# Side-chain choices in a minibinder for ribose-phosphate diphosphokinase

The target is ribose-phosphate diphosphokinase from the Patescibacteria group.

Target sequence: MNHVAVYSGSSNTLLSKNLATRLNAYLAKVEISRFSNGEARVWVREEKVPKTAIIVQSLSKPVDEHIVEFCLLADAVHRLGATDLIAVIPWLGYSKQDKVFRTGEPLSVKVIAKMLQVVPVQRLLTFDLHNLAILGFFEIPVINVSARHLFAQHFKKIVDNNTLVAAPDEGSVKSSTSFAQELGVPIVYMDKKRDLKTGDVKVIGISRPVRGSNIVIIDDMIVTGSTIMETARYLKRSGARSIHVGATHLLYVGNVQKLIDKSNFDSVVTTDTITPDKSYPAIKILPVADLVAVELENQTV

Starting binder sequence: SDEEARRRQRATLRRGLRYLRRLMQVARDFIRDGDPDWDFYKGAAIENLRKYRRRVRRQVRGRFWRRFDRLYRKVIRVMQ

Modelled complex:
């Protein structure tokens, strides 16, 4: 219906291709390279652009380079004549840096939000923001898409009478409760305490028995995975039969193989909001292109 | 053409109302939960929403504008 083109940054080219296919949209020719001094070089190899431009750039490692690249790509597309610019930023880098923790530190996500809006982008789409207050740092509509249903569809295949959802921390209780309700299973809460001598976080109790249970844990992100691995260890020692983890954003920092080899996880599931640096066959990746396409189609009326 | 302009205004209005309702719900959730971070964030949220209001004002007129502005004012009251 609308003439639309997809312009891919370097951070998530497969998602960009899949999105263009799902939308029956043109995948534009974009060249991205570096000048000899390290500056980003962006060239949109199109003579004309449609009015609506979808610019896809996950703000994954290297985060700061991908932010500048997005801004340059958006400017190039805007100068070529696109007037309805839609930013698809599946992982909003800096979104965990959402408060001033200590005097002298910046409110990083607020600064980054302003940078992303230097080009007149009309709307921004992202997934499972860490803190919904971040919506207030934008002067354009931000569409925050939930991957909850995607994980529910995936994990319902293993649901039985012994399946529980575990909330990995207090901050995830609301989202874990909603997920448990969608799966139609009970929730178990974790009691945690920080060891004053080591600084390690330790699970000290659970709100219901887990013996013989299939446990499903979802979260918005996994950074190093140390907290989720400690949770899994406790649940297994408490008699859980299996542990399955899903996270919208797997950041691929540190030793990712440890999540596979040295954990108690029977499955690890993530989305393609962040592109991995190499293949991890034991990690299941749920594509988000369909969710993006549906949301964008709902916005075109 | 006038028909295309009206269609664009309707699309802008629908997107705006959806976004305003989402922001209002986020604000209500923070306030209901007694979240201490709300007072910190609400100033930035109000400032940016005023900027968004100006952007919408350039795109919609008449009854479309009045519908948007009515909900905008409600959202501001909830945030304050």
């Amino acid at each position: 219906m609308n003439h639309v083109a997809v312009y891919s940054g370097s951070s998530n080219t497969l998602l960009s291709k899949n999105l263009a296919t799902r939308l029956n949209a043109y995948l534009a020719k974009v060249e991205i390279s570096r000048f000899s001094n390290g500056e980003a070089r962006v060239w949109v190899r199109e003579e004309k652009v449609p009015k609506t431009a979808i610019i896809v750039q996950s703000l994954s490692k290297p985060v700061d380079e991908h932010i500048v690249e997005f801004c340059l790509l958006a400017d190039a597309v805007h100068r070529l004549g696109a007037t309805d610019l839609i930013a698809v930023i599946p992982w909003l880098g800096y979104s965990k840096q959402d408060k001033v923790f200590r005097t002298g530190e910046p409110l990083s996500v607020k600064v980054i939000a302003k940078m992303l809006q230097v080009v007149p982008v009309q709307r921004l789409l992202t997934f499972d923001l860490h803190n919904l207050a971040i919506l207030g740092f934008f002067e354009i509509p931000v569409i925050n898409v939930s991957a909850r249903h995607l994980f529910a569809q995936h994990f319902k295949k293993i649901v039985d009478n012994n399946t529980l959802v575990a909330a990995p921390d207090e901050g995830s209780v609301k989202s874990s409760t909603s997920f448990a309700q969608e799966l139609g299973v009970p929730i178990v809460y974790m009691d945690k305490k920080r060891d004053l001598k080591t600084g390690d976080v330790k699970v000290i109790g659970i709100s219901r028995p887990v013996r013989g249970s299939n446990i499903v844990i979802i979260d918005d992100m996994i950074v190093t995975g140390s907290t989720i691995m400690e949770t899994a260890r406790y649940l297994k020692r408490s008699g859980a039969r299996s542990i399955h983890v899903g996270a919208t954003h797997l950041l691929y920092v540190g030793n990712v193989q440890k999540l596979i080899d040295k954990s108690n996880f029977d499955s690890v599931v993530t989305t393609d909001t962040i592109t991995p640096d190499k293949s991890y066959p034991a990690i299941k990746i749920l594509p988000v292109a369909d969710l993006v396409a549906v949301e964008l189609e709902n916005q075109t009326v | 053409s006038d028909e295309e302009a009206r269609r664009r205004q309707r699309a802008t209005l629908r997107r705006g109302l959806r976004y305003l309702r989402r922001l209002m719900q986020v604000a209500r959730d923070f306030i209901r939960d007694g979240d201490p971070d709300w007072d910190f964030y609400k100033g930035a949220a109000i400032e940016n929403l005023r900027k968004y209001r100006r952007r919408v004002r350039r795109q919609v007129r008449g009854r479309f504008w009045r519908r948007f502005d009515r909900l905008y004012r409600k959202v501001i009251r909830v945030m304050q």

Every structure and outcome here comes from a model's prediction, not from an experiment.

## Mutant 1

Would one expect L to F at position 23 to weaken binding relative to the starting design, which is the current lead?

Prediction: Yes, weaker binding is expected, and L23 stays. On binder helix 1, L23 rests against target L135. Phenylalanine also reaches target G136, but the binder's Y19 loses its hydrogen bond to the target's I140 backbone and its contact with V142. The larger ring may push this neighbour out of place.

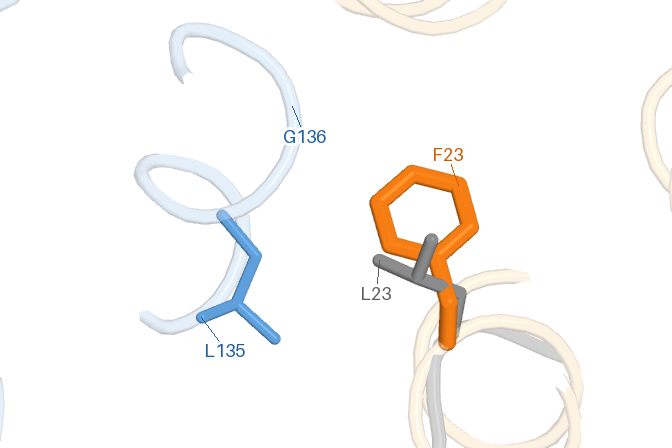
L to F at position 23, with the old side chain gray, the new one orange, and target L135 and G136 blue. Each close-up shows one of several predicted models, with close polar atoms joined by dashes; only those that persist from model to model count as bonds in the text.

## Mutant 2

What happens to binding if N to Q at position 48 is introduced?

Prediction: Modelled binding decreases sharply, so N48 is kept. From helix 2, it hydrogen-bonds to the backbone of target G136 and F137 and lies against F138 and E139. The glutamine mutant cannot be placed reliably on the target. Its extra methylene plausibly carries the amide past those backbone partners.

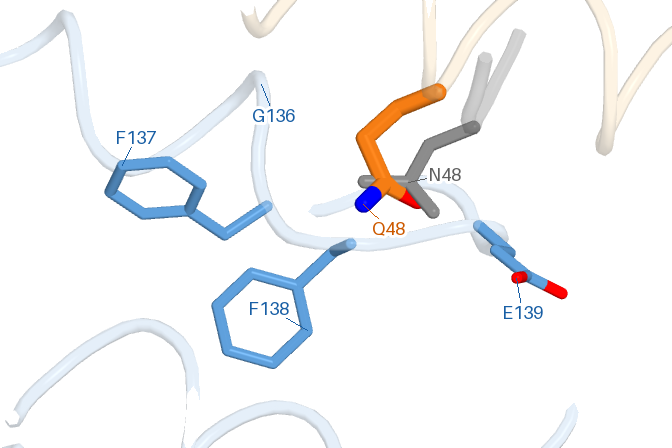
N to Q at position 48, with target G136, F137, F138 and E139.

## Mutant 3

What does R to M at position 14 do to affinity for the target?

Prediction: It leaves computed affinity about the same, and the edit is not adopted. R14, on helix 1, leans on the target's last residue, V301, which methionine only grazes. That packing appears to contribute little.

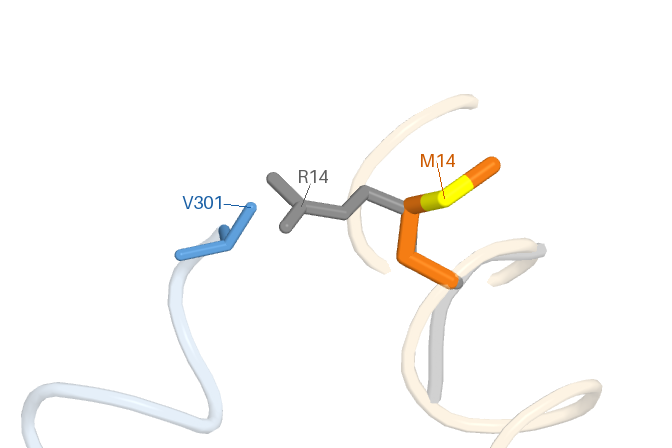
R to M at position 14, with target V301.

## Mutant 4

Would one anticipate that the mutant with A to F at position 44 binds less well than the current lead?

Prediction: No, better binding is anticipated, and this mutant becomes the current lead. On helix 2, alanine touches only target F137, whereas phenylalanine also reaches L107 and K110. The ring probably covers nonpolar surface that a methyl group leaves exposed. Elsewhere, binder A45 eases away from target G136, and binder R55 trades a hydrogen bond with target Q122 for a salt bridge with E139.

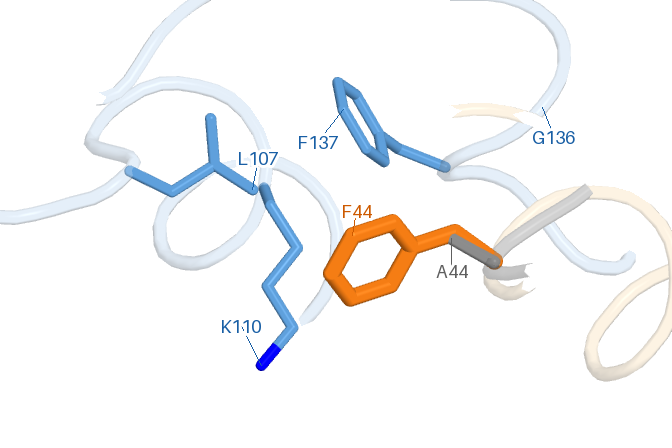
A to F at position 44, with target L107, K110, G136 and F137.

## Mutant 5

How does binding respond to F to M at position 30?

Prediction: Binding is expected to decrease, so F30 remains. Either side chain on helix 1 meets target A133, but with methionine, binder R14 loses its hold on target V301 and binder Y19 leaves target V142. A rigid ring may seat the helix better than a flexible chain.

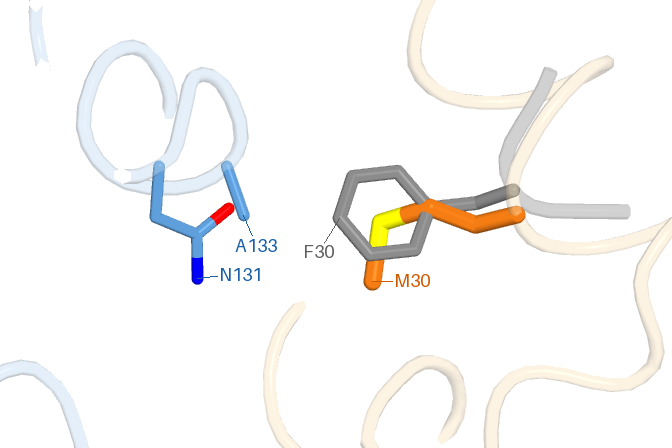
F to M at position 30, with target N131 and A133.

## Mutant 6

What does N to Y at position 48 do to affinity?

Prediction: It greatly lowers predicted affinity, and the edit is dropped. No dependable bound arrangement emerges for this mutant. Tyrosine is probably too bulky for the spot where asparagine bonds to the backbone of target G136 and F137. Together with the glutamine result, this suggests a tight limit on size and geometry.

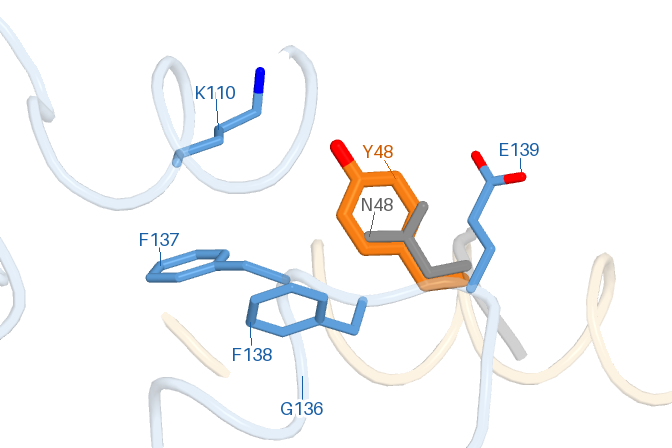
N to Y at position 48, with target K110 and G136 through E139.

## Mutant 7

Would one expect A to Q at position 45 to give weaker binding than the current lead?

Prediction: Yes, weaker binding is expected, and A45 stays. This helix 2 alanine just brushes target G136. Glutamine presses against G136 and hydrogen-bonds to the target's A133 backbone, but binder R14 and Y19 lose their backbone hydrogen bonds to target V301 and I140, respectively. Making room for the longer side chain may shift the binder, costing more than the new bond returns.

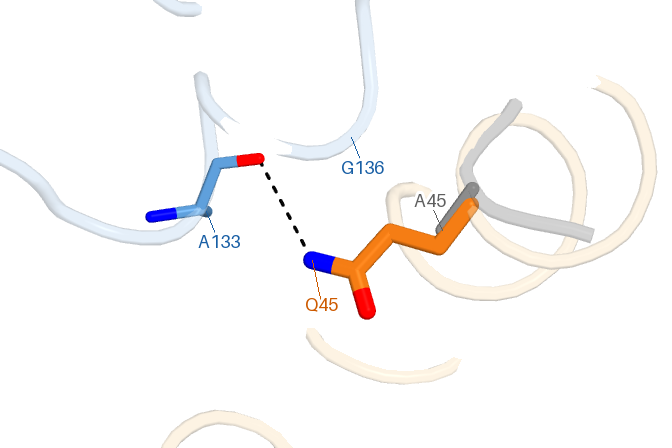
A to Q at position 45, with target A133 and G136.

## Mutant 8

What happens to binding with K to M at position 51?

Prediction: Computed binding decreases, so K51 is retained. On helix 2, it lies against target E139 and near the positively charged target K114. Methionine keeps the E139 contact and removes the like-charge pairing. Attraction to the acidic E139 may therefore matter more than repulsion from K114.

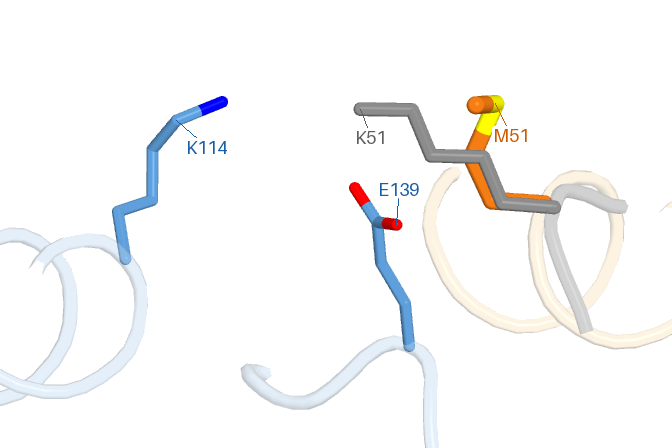
K to M at position 51, with target K114 and E139.

## Mutant 9

What effect does Y to H at position 19 have on affinity?

Prediction: Modelled affinity is essentially unchanged, and the current lead stands. Y19, on helix 1, covers target I140, P141 and V142 and hydrogen-bonds to the backbone of L135 and I140. Histidine keeps only the P141 contact. Binder R22 gains a contact with target L135, while binder R15 and R55 lose some packing. The contacts do not readily explain why these losses are tolerated.

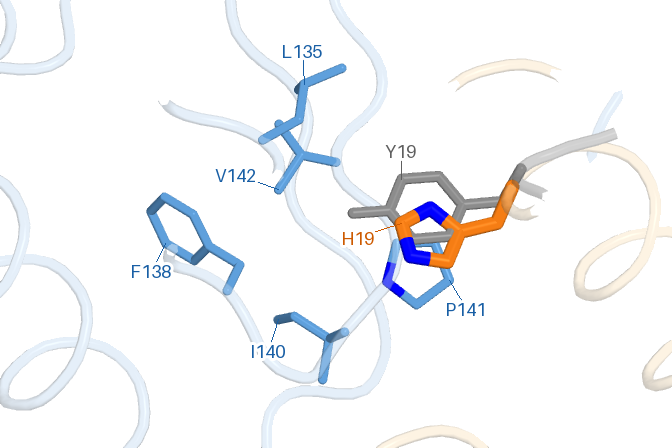
Y to H at position 19, with target L135, F138, I140, P141 and V142.

## Mutant 10

Would one anticipate poorer binding than the current lead after R to I at position 15?

Prediction: No, stronger binding is anticipated, and I15 joins F44 in the current lead. R15, on helix 1, contacts target R123 and Q299 and hydrogen-bonds to the Q299 backbone, but puts its positive charge beside that of R123. Isoleucine gives up the bond, still touches both residues and adds target P141. Relief of repulsion and extra nonpolar packing likely outweigh the losses, which include binder Y19's hydrogen bond to target I140.

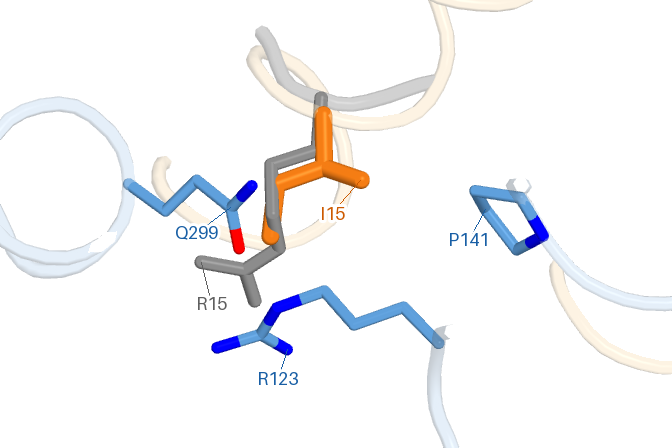
R to I at position 15, with target R123, P141 and Q299.

## Mutant 11

If Y to F at position 19 is introduced, what happens to binding?

Prediction: Binding is predicted to increase, and F19 is carried into the current lead. Removing the hydroxyl ends the hydrogen bond to the target's L135 backbone, while the ring still covers I140, P141 and V142. Binder K51 also loses a salt bridge with target E139. The hydroxyl's bond may not repay the cost of taking a polar group out of water. Histidine, smaller and still polar, would not offer the same benefit.

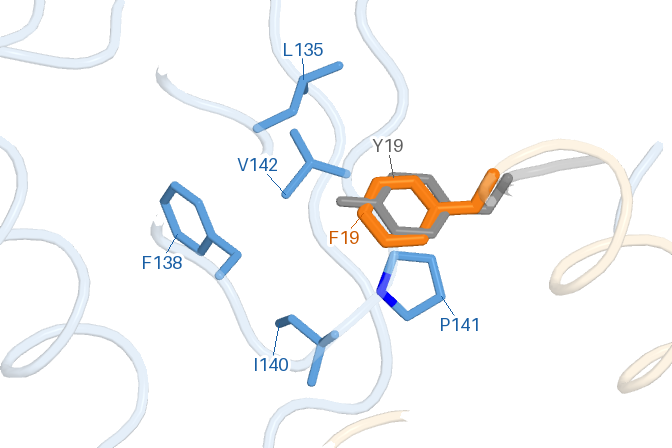
Y to F at position 19, with target L135, F138, I140, P141 and V142.

## Mutant 12

What does I to M at position 76 do to affinity for the target?

Prediction: It leaves expected affinity much as it was, and I76 stays. This position is on helix 3, where neither side chain makes lasting contact with the target, which probably explains the indifference.

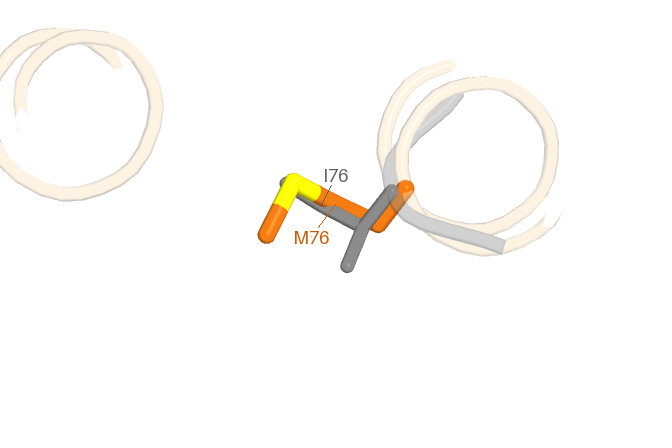
I to M at position 76, with no target residue near enough to draw.

## Mutant 13

Would one expect the mutant with K to R at position 51 to bind less well than the current lead?

Prediction: No, comparable binding is expected, and K51 remains. Arginine keeps the contact with target E139 and forms a salt bridge to it, yet still sits near target K114. Read alongside the methionine result, this suggests that positive charge matters more than which residue supplies it.

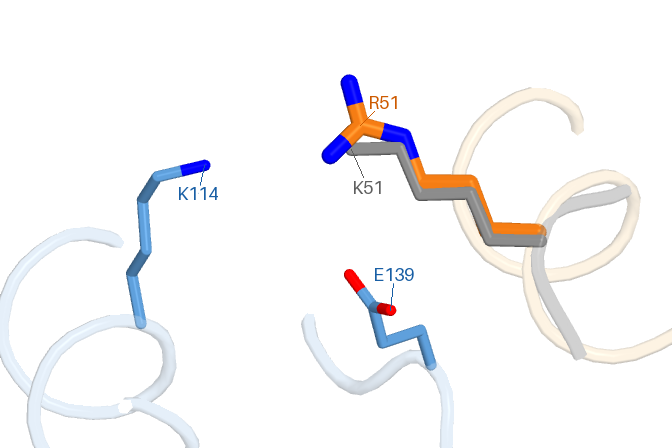
K to R at position 51, with target K114 and E139.

## Mutant 14

What becomes of binding with I to K at position 15?

Prediction: Modelled binding decreases, so I15 is kept. Lysine still touches target R123 and Q299, but loses P141 and returns a positive charge to the vicinity of R123. It seems to share arginine's drawbacks at this position.

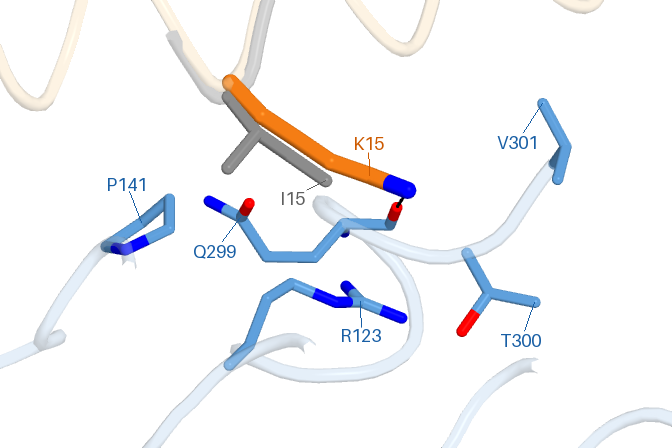
I to K at position 15, with target R123, P141, Q299, T300 and V301.

## The overall best design

Mutant 11 ranks highest and is predicted to bind far better than the start. It combines A to F at position 44, R to I at position 15 and Y to F at position 19.

Final sequence: SDEEARRRQRATLRIGLRFLRRLMQVARDFIRDGDPDWDFYKGFAIENLRKYRRRVRRQVRGRFWRRFDRLYRKVIRVMQ

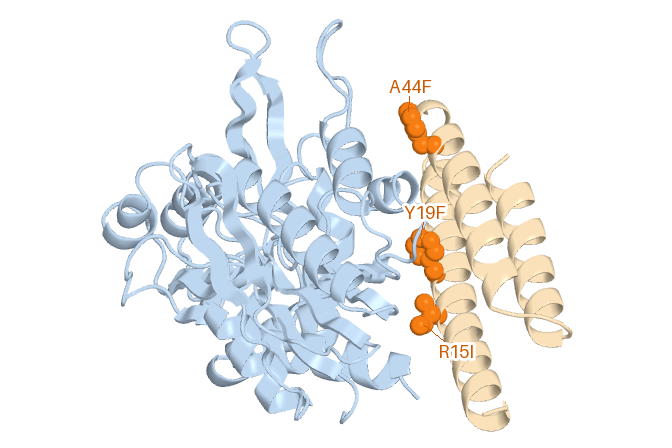
The final complex, with the target pale blue, the binder pale orange and the side chains that differ from the start as orange spheres.

## What this target wants from a binder

The predictions favor a largely nonpolar face on binder helices 1 and 2, laid over the target stretch from L132 to V142. On helix 1, they favor isoleucine at 15 beside target R123 and P141, phenylalanine at 19 over I140 to V142, leucine at 23 on L135, and phenylalanine at 30 on A133.

On helix 2, they favor phenylalanine at 44 against target L107, K110 and F137, a small residue at 45, and a positive charge at 51 near target E139. Binder N48, which bonds to the target backbone, is the most sensitive position tested.

The predictions argue against positive charge at binder position 15, added bulk at 23, 45 or 48, and methionine in place of the ring at 30 or the charge at 51.